# Editing a minibinder against a bacterial protein with weak similarity to a toxin

The surface this binder covers runs from a helix bearing leucines and charged side chains, across a largely hydrophobic patch of loops and strand, to a positively charged edge. It belongs to a bacterial protein, possibly a single domain, that weakly resembles a toxin. All structures and outcomes here are computed, and experiments might show otherwise.

Target sequence: MEFNWSDDKNNLLLELRNVCFEDVVTSISNGKLLNIEKNPSKNFDNQYCLVVEISHYVYVVPFIKDKDLFFLKTIFPSRKQTKKYLGG

Starting binder, a helical protein of 90 residues: NLLERLIELYYKLEELIAELKEKLKKSEKKVSKEIKDKIHTLLKKLSQMEYVGFEYGESEEDGESTEKDVVKLKAIIKDIEKIYEEVKNQ

This is the structural model for those sequences.
Amino acid sequence: MEFNWSDDKNNLLLELRNVCFEDVVTSISNGKLLNIEKNPSKNFDNQYCLVVEISHYVYVVPFIKDKDLFFLKTIFPSRKQTKKYLGG
Amino acid sequence: NLLERLIELYYKLEELIAELKEKLKKSEKKVSKEIKDKIHTLLKKLSQMEYVGFEYGESEEDGESTEKDVVKLKAIIKDIEKIYEEVKNQ
Repeated sequence: MEFNWSDDKNNLLLELRNVCFEDVVTSISNGKLLNIEKNPSKNFDNQYCLVVEISHYVYVVPFIKDKDLFFLKTIFPSRKQTKKYLGG
Repeated sequence: NLLERLIELYYKLEELIAELKEKLKKSEKKVSKEIKDKIHTLLKKLSQMEYVGFEYGESEEDGESTEKDVVKLKAIIKDIEKIYEEVKNQ
């Protein structure tokens, strides 16, 4: 898998959410990719999302795939996915 | 509908950012910092809108959408409307 992203978006994520795309890549390489899901939202284009555990919390990472390239769009901390995979 | 209003504002902000980027290309170096700061501020607001929309969507799926979630959505809509008008009128 090859990953890319907007550096400006990555900087915003680090500033606003204390998480970056490198954290996603590192967690995937450490076997923390929990699932790949199709985004059910009618308000955005059909997108797929990586579901990734980072430091005991679960994040949803929308992406666009072009051949072997995964362009990562953003990183959402997910209370729902954390409860599903880590809670209980 | 509050979620529809948020989405409408999101696209209006994207349009404003695109306008500012075109203005930046034509601007003198003295003015370009002010325009860059406006763009950065708006990009941060877009990111916040995306997250609030995501959280609201997850809350609805869990059947946990509450008055607190509505207040948060109303607050960010009001904040964005104010910032949009301030930047657009400059």

Each step edits the best binder so far, called the reference, and is compared with it.

1. How does the binder fare with L43A and E58F? It probably underperforms the reference. Binder position 43, in helix 2, only grazes target Leu12 either way. Further along that helix, Glu58 hydrogen-bonds to target Ser78 and lies against Lys80, whereas phenylalanine meets target Pro40, Val60, Phe76 and Gln81 in a shifted pose. The new packing may not repay the lost polar contact, though neither edit is tested alone.

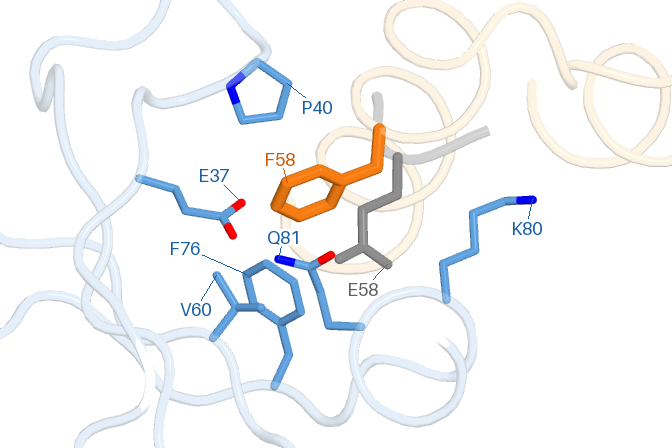
E58F, with the old binder laid onto the new pose, shows the old side chain in gray, the new in orange, and target residues including Pro40, Val60 and Phe76 in blue. Each close-up shows one of several predicted models, with close polar atoms joined by dashes; only those that persist from model to model count as bonds in the text.

2. What should we expect from Y51F? Binding is likely to be greatly impaired. The binder's Tyr51, in helix 2, rests against target Arg17, Phe76 and Pro77. Phenylalanine keeps the ring and drops only the hydroxyl, yet the binder can no longer be placed reliably. This suggests a polar role for the hydroxyl that the starting contacts do not reveal.

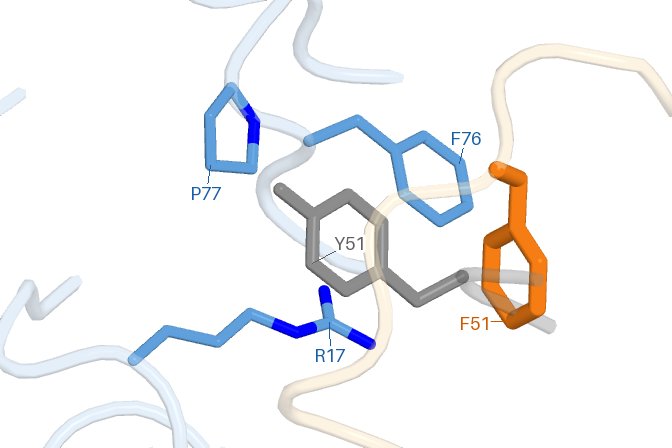
Y51F is laid onto the earlier pose beside target Arg17, Phe76 and Pro77.

3. Do E50S and F54L affect binding? They seem to: predicted binding weakens sharply, and no dependable pose emerges. In binder helix 2, Glu50 forms a salt bridge with target Lys9, while Phe54 covers target Val60, Phe76 and Ser78. Serine lacks the charge and reach, and leucine the broad aromatic face, so either loss could be responsible.

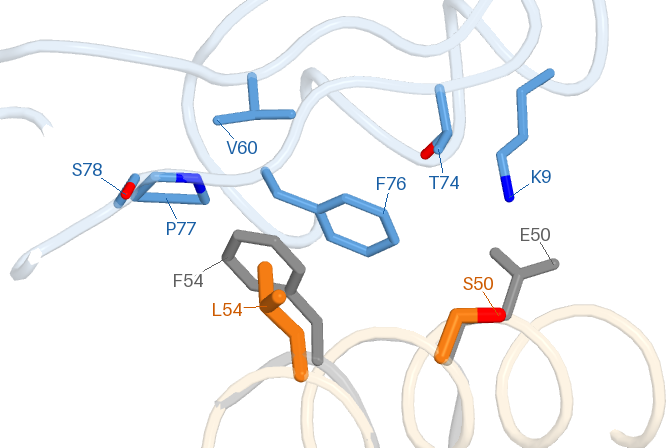
F54L and E50S are laid onto the earlier pose near target Lys9, Val60, Phe76 and Ser78.

4. Would L3S make the binder better? Probably not; it looks far worse, and its placement becomes uncertain. The binder's Leu3, in helix 1, only brushes target Asn43, so its contacts do not explain this. A small polar residue here may loosen the binder's own fold.

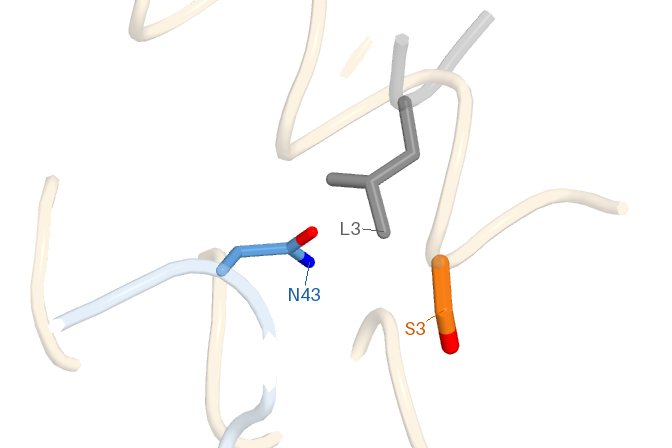
L3S is laid onto the earlier pose next to target Asn43.

5. How do Q48V and F54S compare with the reference? The variant probably falls far below it, and has no clear pose. The binder's Gln48 just reaches target Leu16, and valine is less suited to a helix. Serine at 54 strips away the ring covering target Val60 and Phe76. That echoes step 3 and points toward Phe54, without isolating it.

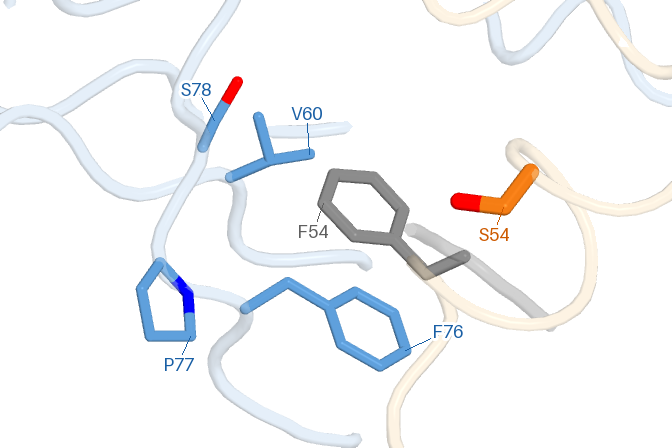
F54S is laid onto the earlier pose facing target Val60, Phe76, Pro77 and Ser78.

6. What is the likely result of S47V with D62T? Binding is likely improved. In binder helix 2, Ser47 hydrogen-bonds to target Arg17, whereas valine nestles against target Lys9, Leu12 and Leu16. At the helix's end, Thr62 rests on target Lys80, which aspartate hardly reached. Both edits add packing, and a nonpolar side chain plausibly suits those leucines, but the credit cannot be divided. Both are carried forward.

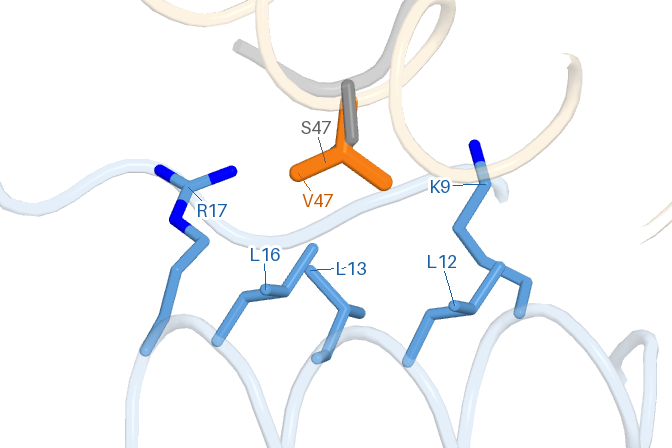
S47V appears among target Lys9, Leu12, Leu13, Leu16 and Arg17.

7. Do E50R and Y51E change how the binder binds? Apparently so: binding is predicted to weaken greatly, with no trustworthy pose. The binder's Glu50 pairs with target Lys9 and hydrogen-bonds to Thr74, so arginine would bring like charges together. Glutamate at 51 removes the ring lying on target Arg17 and Pro77. Moving the acid one position along seems no substitute for the original pair.

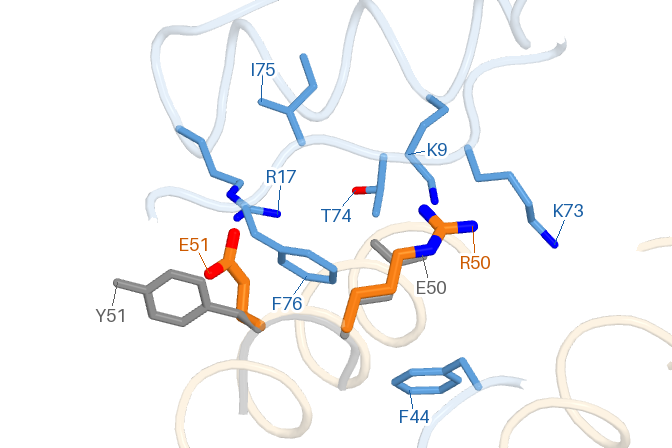
E50R and Y51E are laid onto the earlier pose near target Lys9, Arg17, Thr74 and Phe76.

8. Would Y56M give a better binder? Probably, yes. Neither side chain at this helix 2 position keeps steady contact with the target. Elsewhere, binder His40 gains a hydrogen bond to target Glu15, the backbone of binder Val47 gains one to target Arg17, and binder Gln48 settles on target Leu16. Methionine may act indirectly, adjusting how the helix sits. The edit joins the reference.

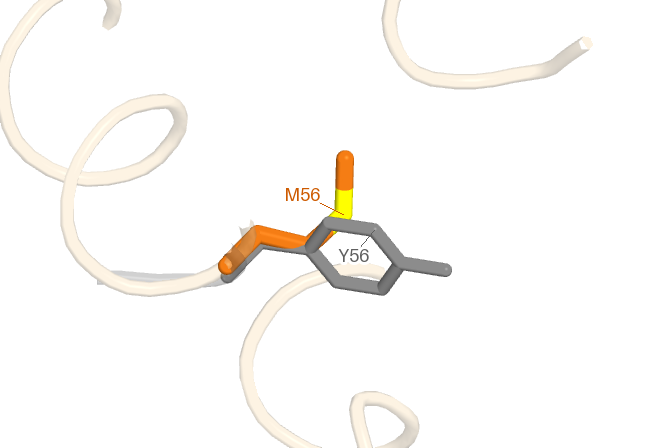
Y56M is shown with no target residue close enough to be drawn.

9. How does E4L measure up? It probably does worse than the reference. In binder helix 1, Glu4 skims target Asn43, and leucine merely skims Ser41 as well. Meanwhile, binder Val47 and Tyr51 lose hydrogen bonds to target Arg17 and Pro77, and binder Gln48 leaves target Leu16. The cost seems to arise away from the edit.

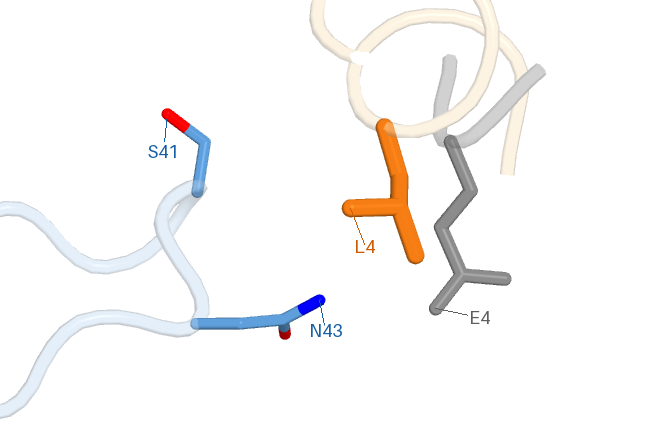
E4L is shown beside target Ser41 and Asn43.

10. What should I7Y and Q48D do to binding? They likely impair it. In binder helix 1, Ile7 lies against target Asn43 and Phe44, but the bulkier tyrosine keeps only Asn43. The shorter, charged Asp48 largely withdraws from target Leu16, and binder Glu50 loses its hold on target Thr74. Either edit could spoil the fit.

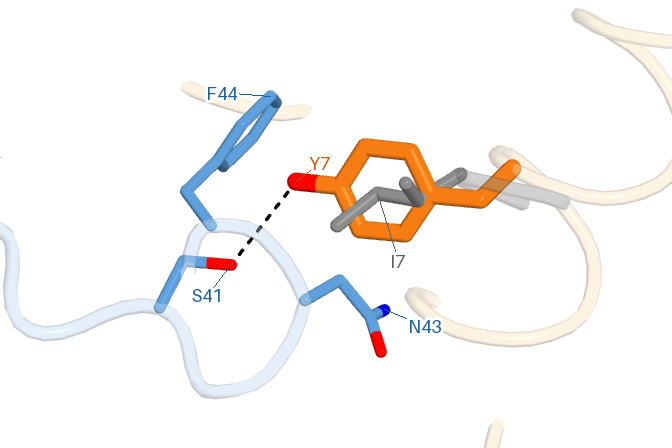
I7Y is shown with target Ser41, Asn43 and Phe44.

11. Does E64Q affect predicted binding? It doesn't appear to. Glu64, in a binder loop, forms a salt bridge with target Arg79, which glutamine scarcely contacts. A peripheral charge pair may be worth little when water competes for both partners. The reference keeps Glu64.

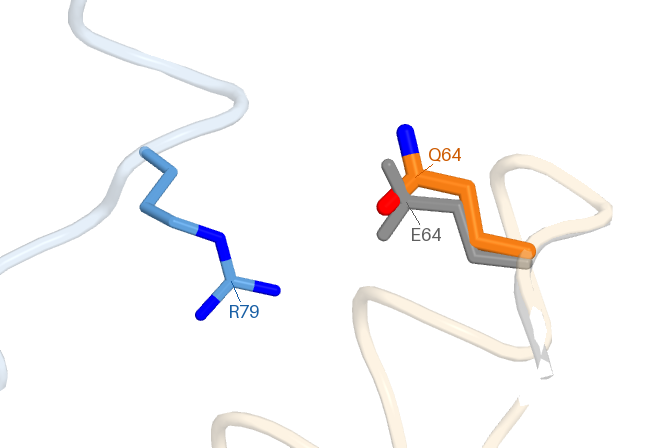
E64Q is shown next to target Arg79.

12. Would Q48D with E58L improve the binder? Probably not; it looks far worse. Binder Asp48 loses target Leu16, while binder Leu58 gives up the hydrogen bond to target Ser78 and lies against Pro40 and Lys80. The pose moves, adding helix 1 contacts but breaking the salt bridge between binder Lys44 and target Glu15. As in step 1, a hydrophobic residue at 58 accompanies a displaced binder, though Q48D may share the blame.

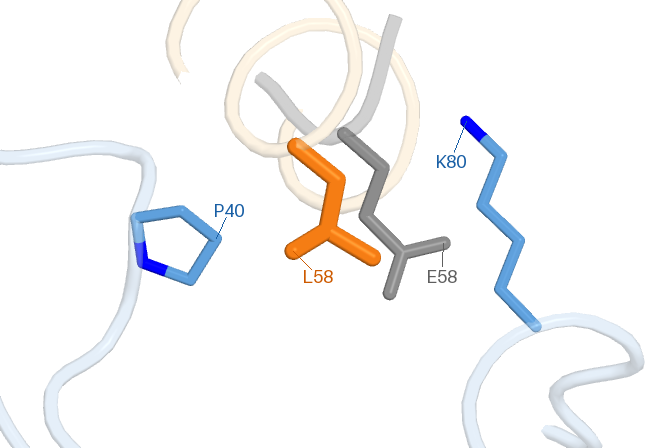
E58L is shown near target Pro40 and Lys80, with the old binder laid onto the new pose.

13. Where do L43Y and G53L leave the binder? It probably outperforms the reference. In binder helix 2, Tyr43 makes less contact with target Leu12 than leucine did, and position 53 has no lasting target contact before or after, so neither site's contacts explain the gain. Binder Glu50 adds a salt bridge to target Arg17, while binder Gln48 leaves target Leu16. Replacing glycine may steady the helix, but that is not tested separately. Both edits are kept.

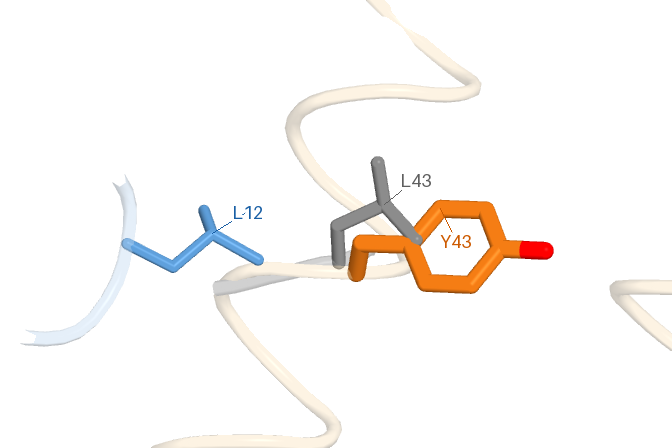
L43Y is shown beside target Leu12.

14. What is the outlook for E58K with E61N? Binding is likely much impaired. The binder's Glu58 and Glu61 form salt bridges with target Arg79 and Lys80, respectively. Both bridges vanish, the pose shifts, and the new side chains end up by target Pro40. Removing two acids and adding a positive charge plausibly clashes with this basic edge.

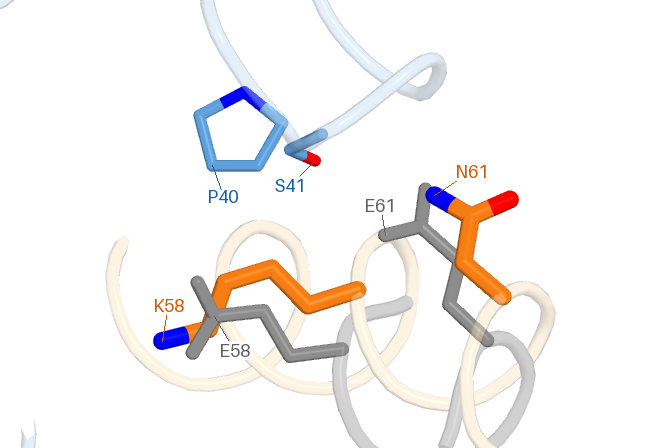
E58K and E61N are shown near target Pro40 and Ser41, with the old binder laid onto the new pose.

15. Do Y11K and K82E alter predicted binding? They don't appear to. In binder helix 1, Tyr11 leans on target Phe44, whereas lysine hydrogen-bonds to the backbone of target Asn43, perhaps an even trade. Binder position 82, in helix 3, has no steady target contact. Binder Glu50 also loses its bridge to target Arg17, without evident net cost. Neither edit is kept.

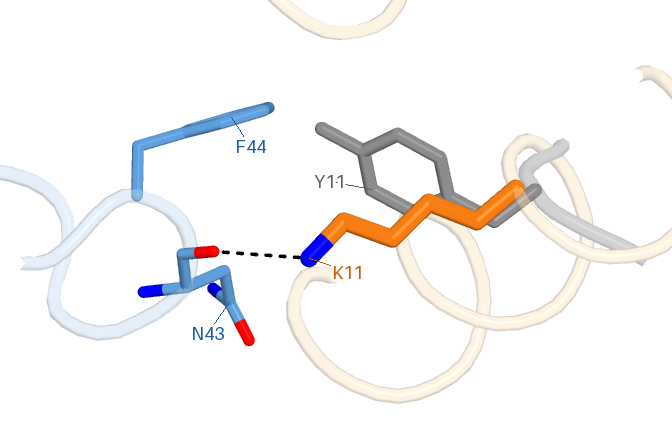
Y11K is shown with target Asn43 and Phe44.

16. Would E50A help? Probably not; it looks worse. The binder's Glu50 bridges to target Lys9 and Arg17 and hydrogen-bonds to Thr74, whereas alanine retains only the contact with Phe76. Binder Val47 and Tyr51 lose hydrogen bonds too. This lone edit suggests that the carboxylate supports a wider polar network, and Glu50 stays.

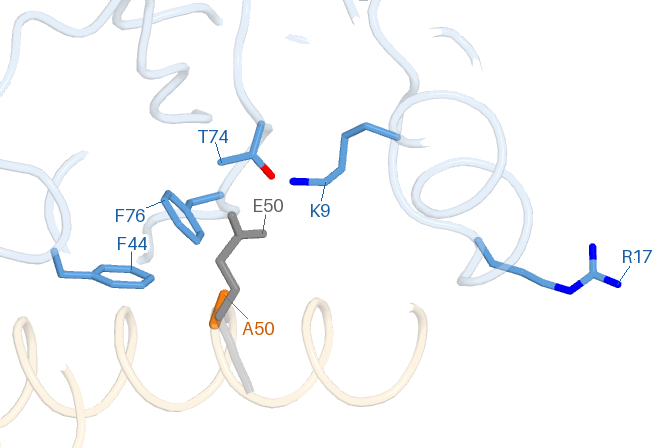
E50A is shown among target Lys9, Arg17, Thr74 and Phe76.

The best design overall is the reference from step 13. It carries L43Y, S47V, G53L, Y56M and D62T, and is predicted to be far better than the start, with a confidently modelled interface.

Final binder: NLLERLIELYYKLEELIAELKEKLKKSEKKVSKEIKDKIHTLYKKLVQMEYVLFEMGESEETGESTEKDVVKLKAIIKDIEKIYEEVKNQ

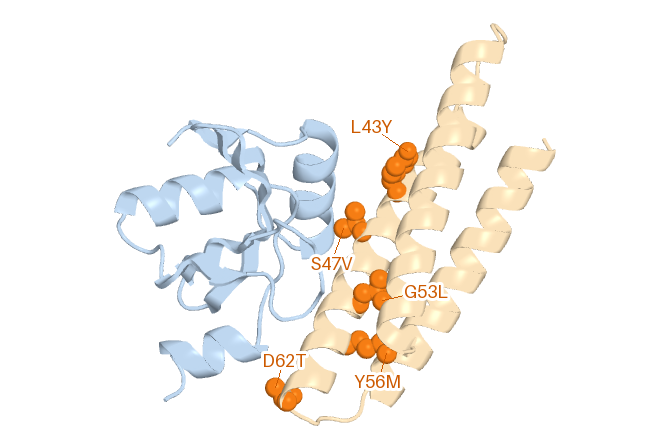
The final complex shows the target in pale blue and the binder in pale orange, with side chains that differ from the start as orange spheres.

What, then, does this target want? The predictions favor an interface carried by binder helix 2. At its center they favor an acid at 50 for target Lys9, Arg17 and Thr74, and tyrosine at 51, hydroxyl included, for target Arg17 and Pro77. On the less certain evidence of paired edits, they favor a small hydrophobic residue at 47 against target Leu12 and Leu16, an aromatic ring at 54 over target Val60 and Phe76, and acids at 58 and 61, with threonine at 62, facing target Arg79 and Lys80.

Away from close contact, the predictions favor binder Met56, and Leu53 together with Tyr43, while positions 11 and 64 tolerate the polar replacements tried. They argue against placing positive charge opposite the target's basic residues, trading binder Glu58 for hydrophobic bulk, or assuming that lightly contacting binder residues such as Leu3 and Glu4 are free to change.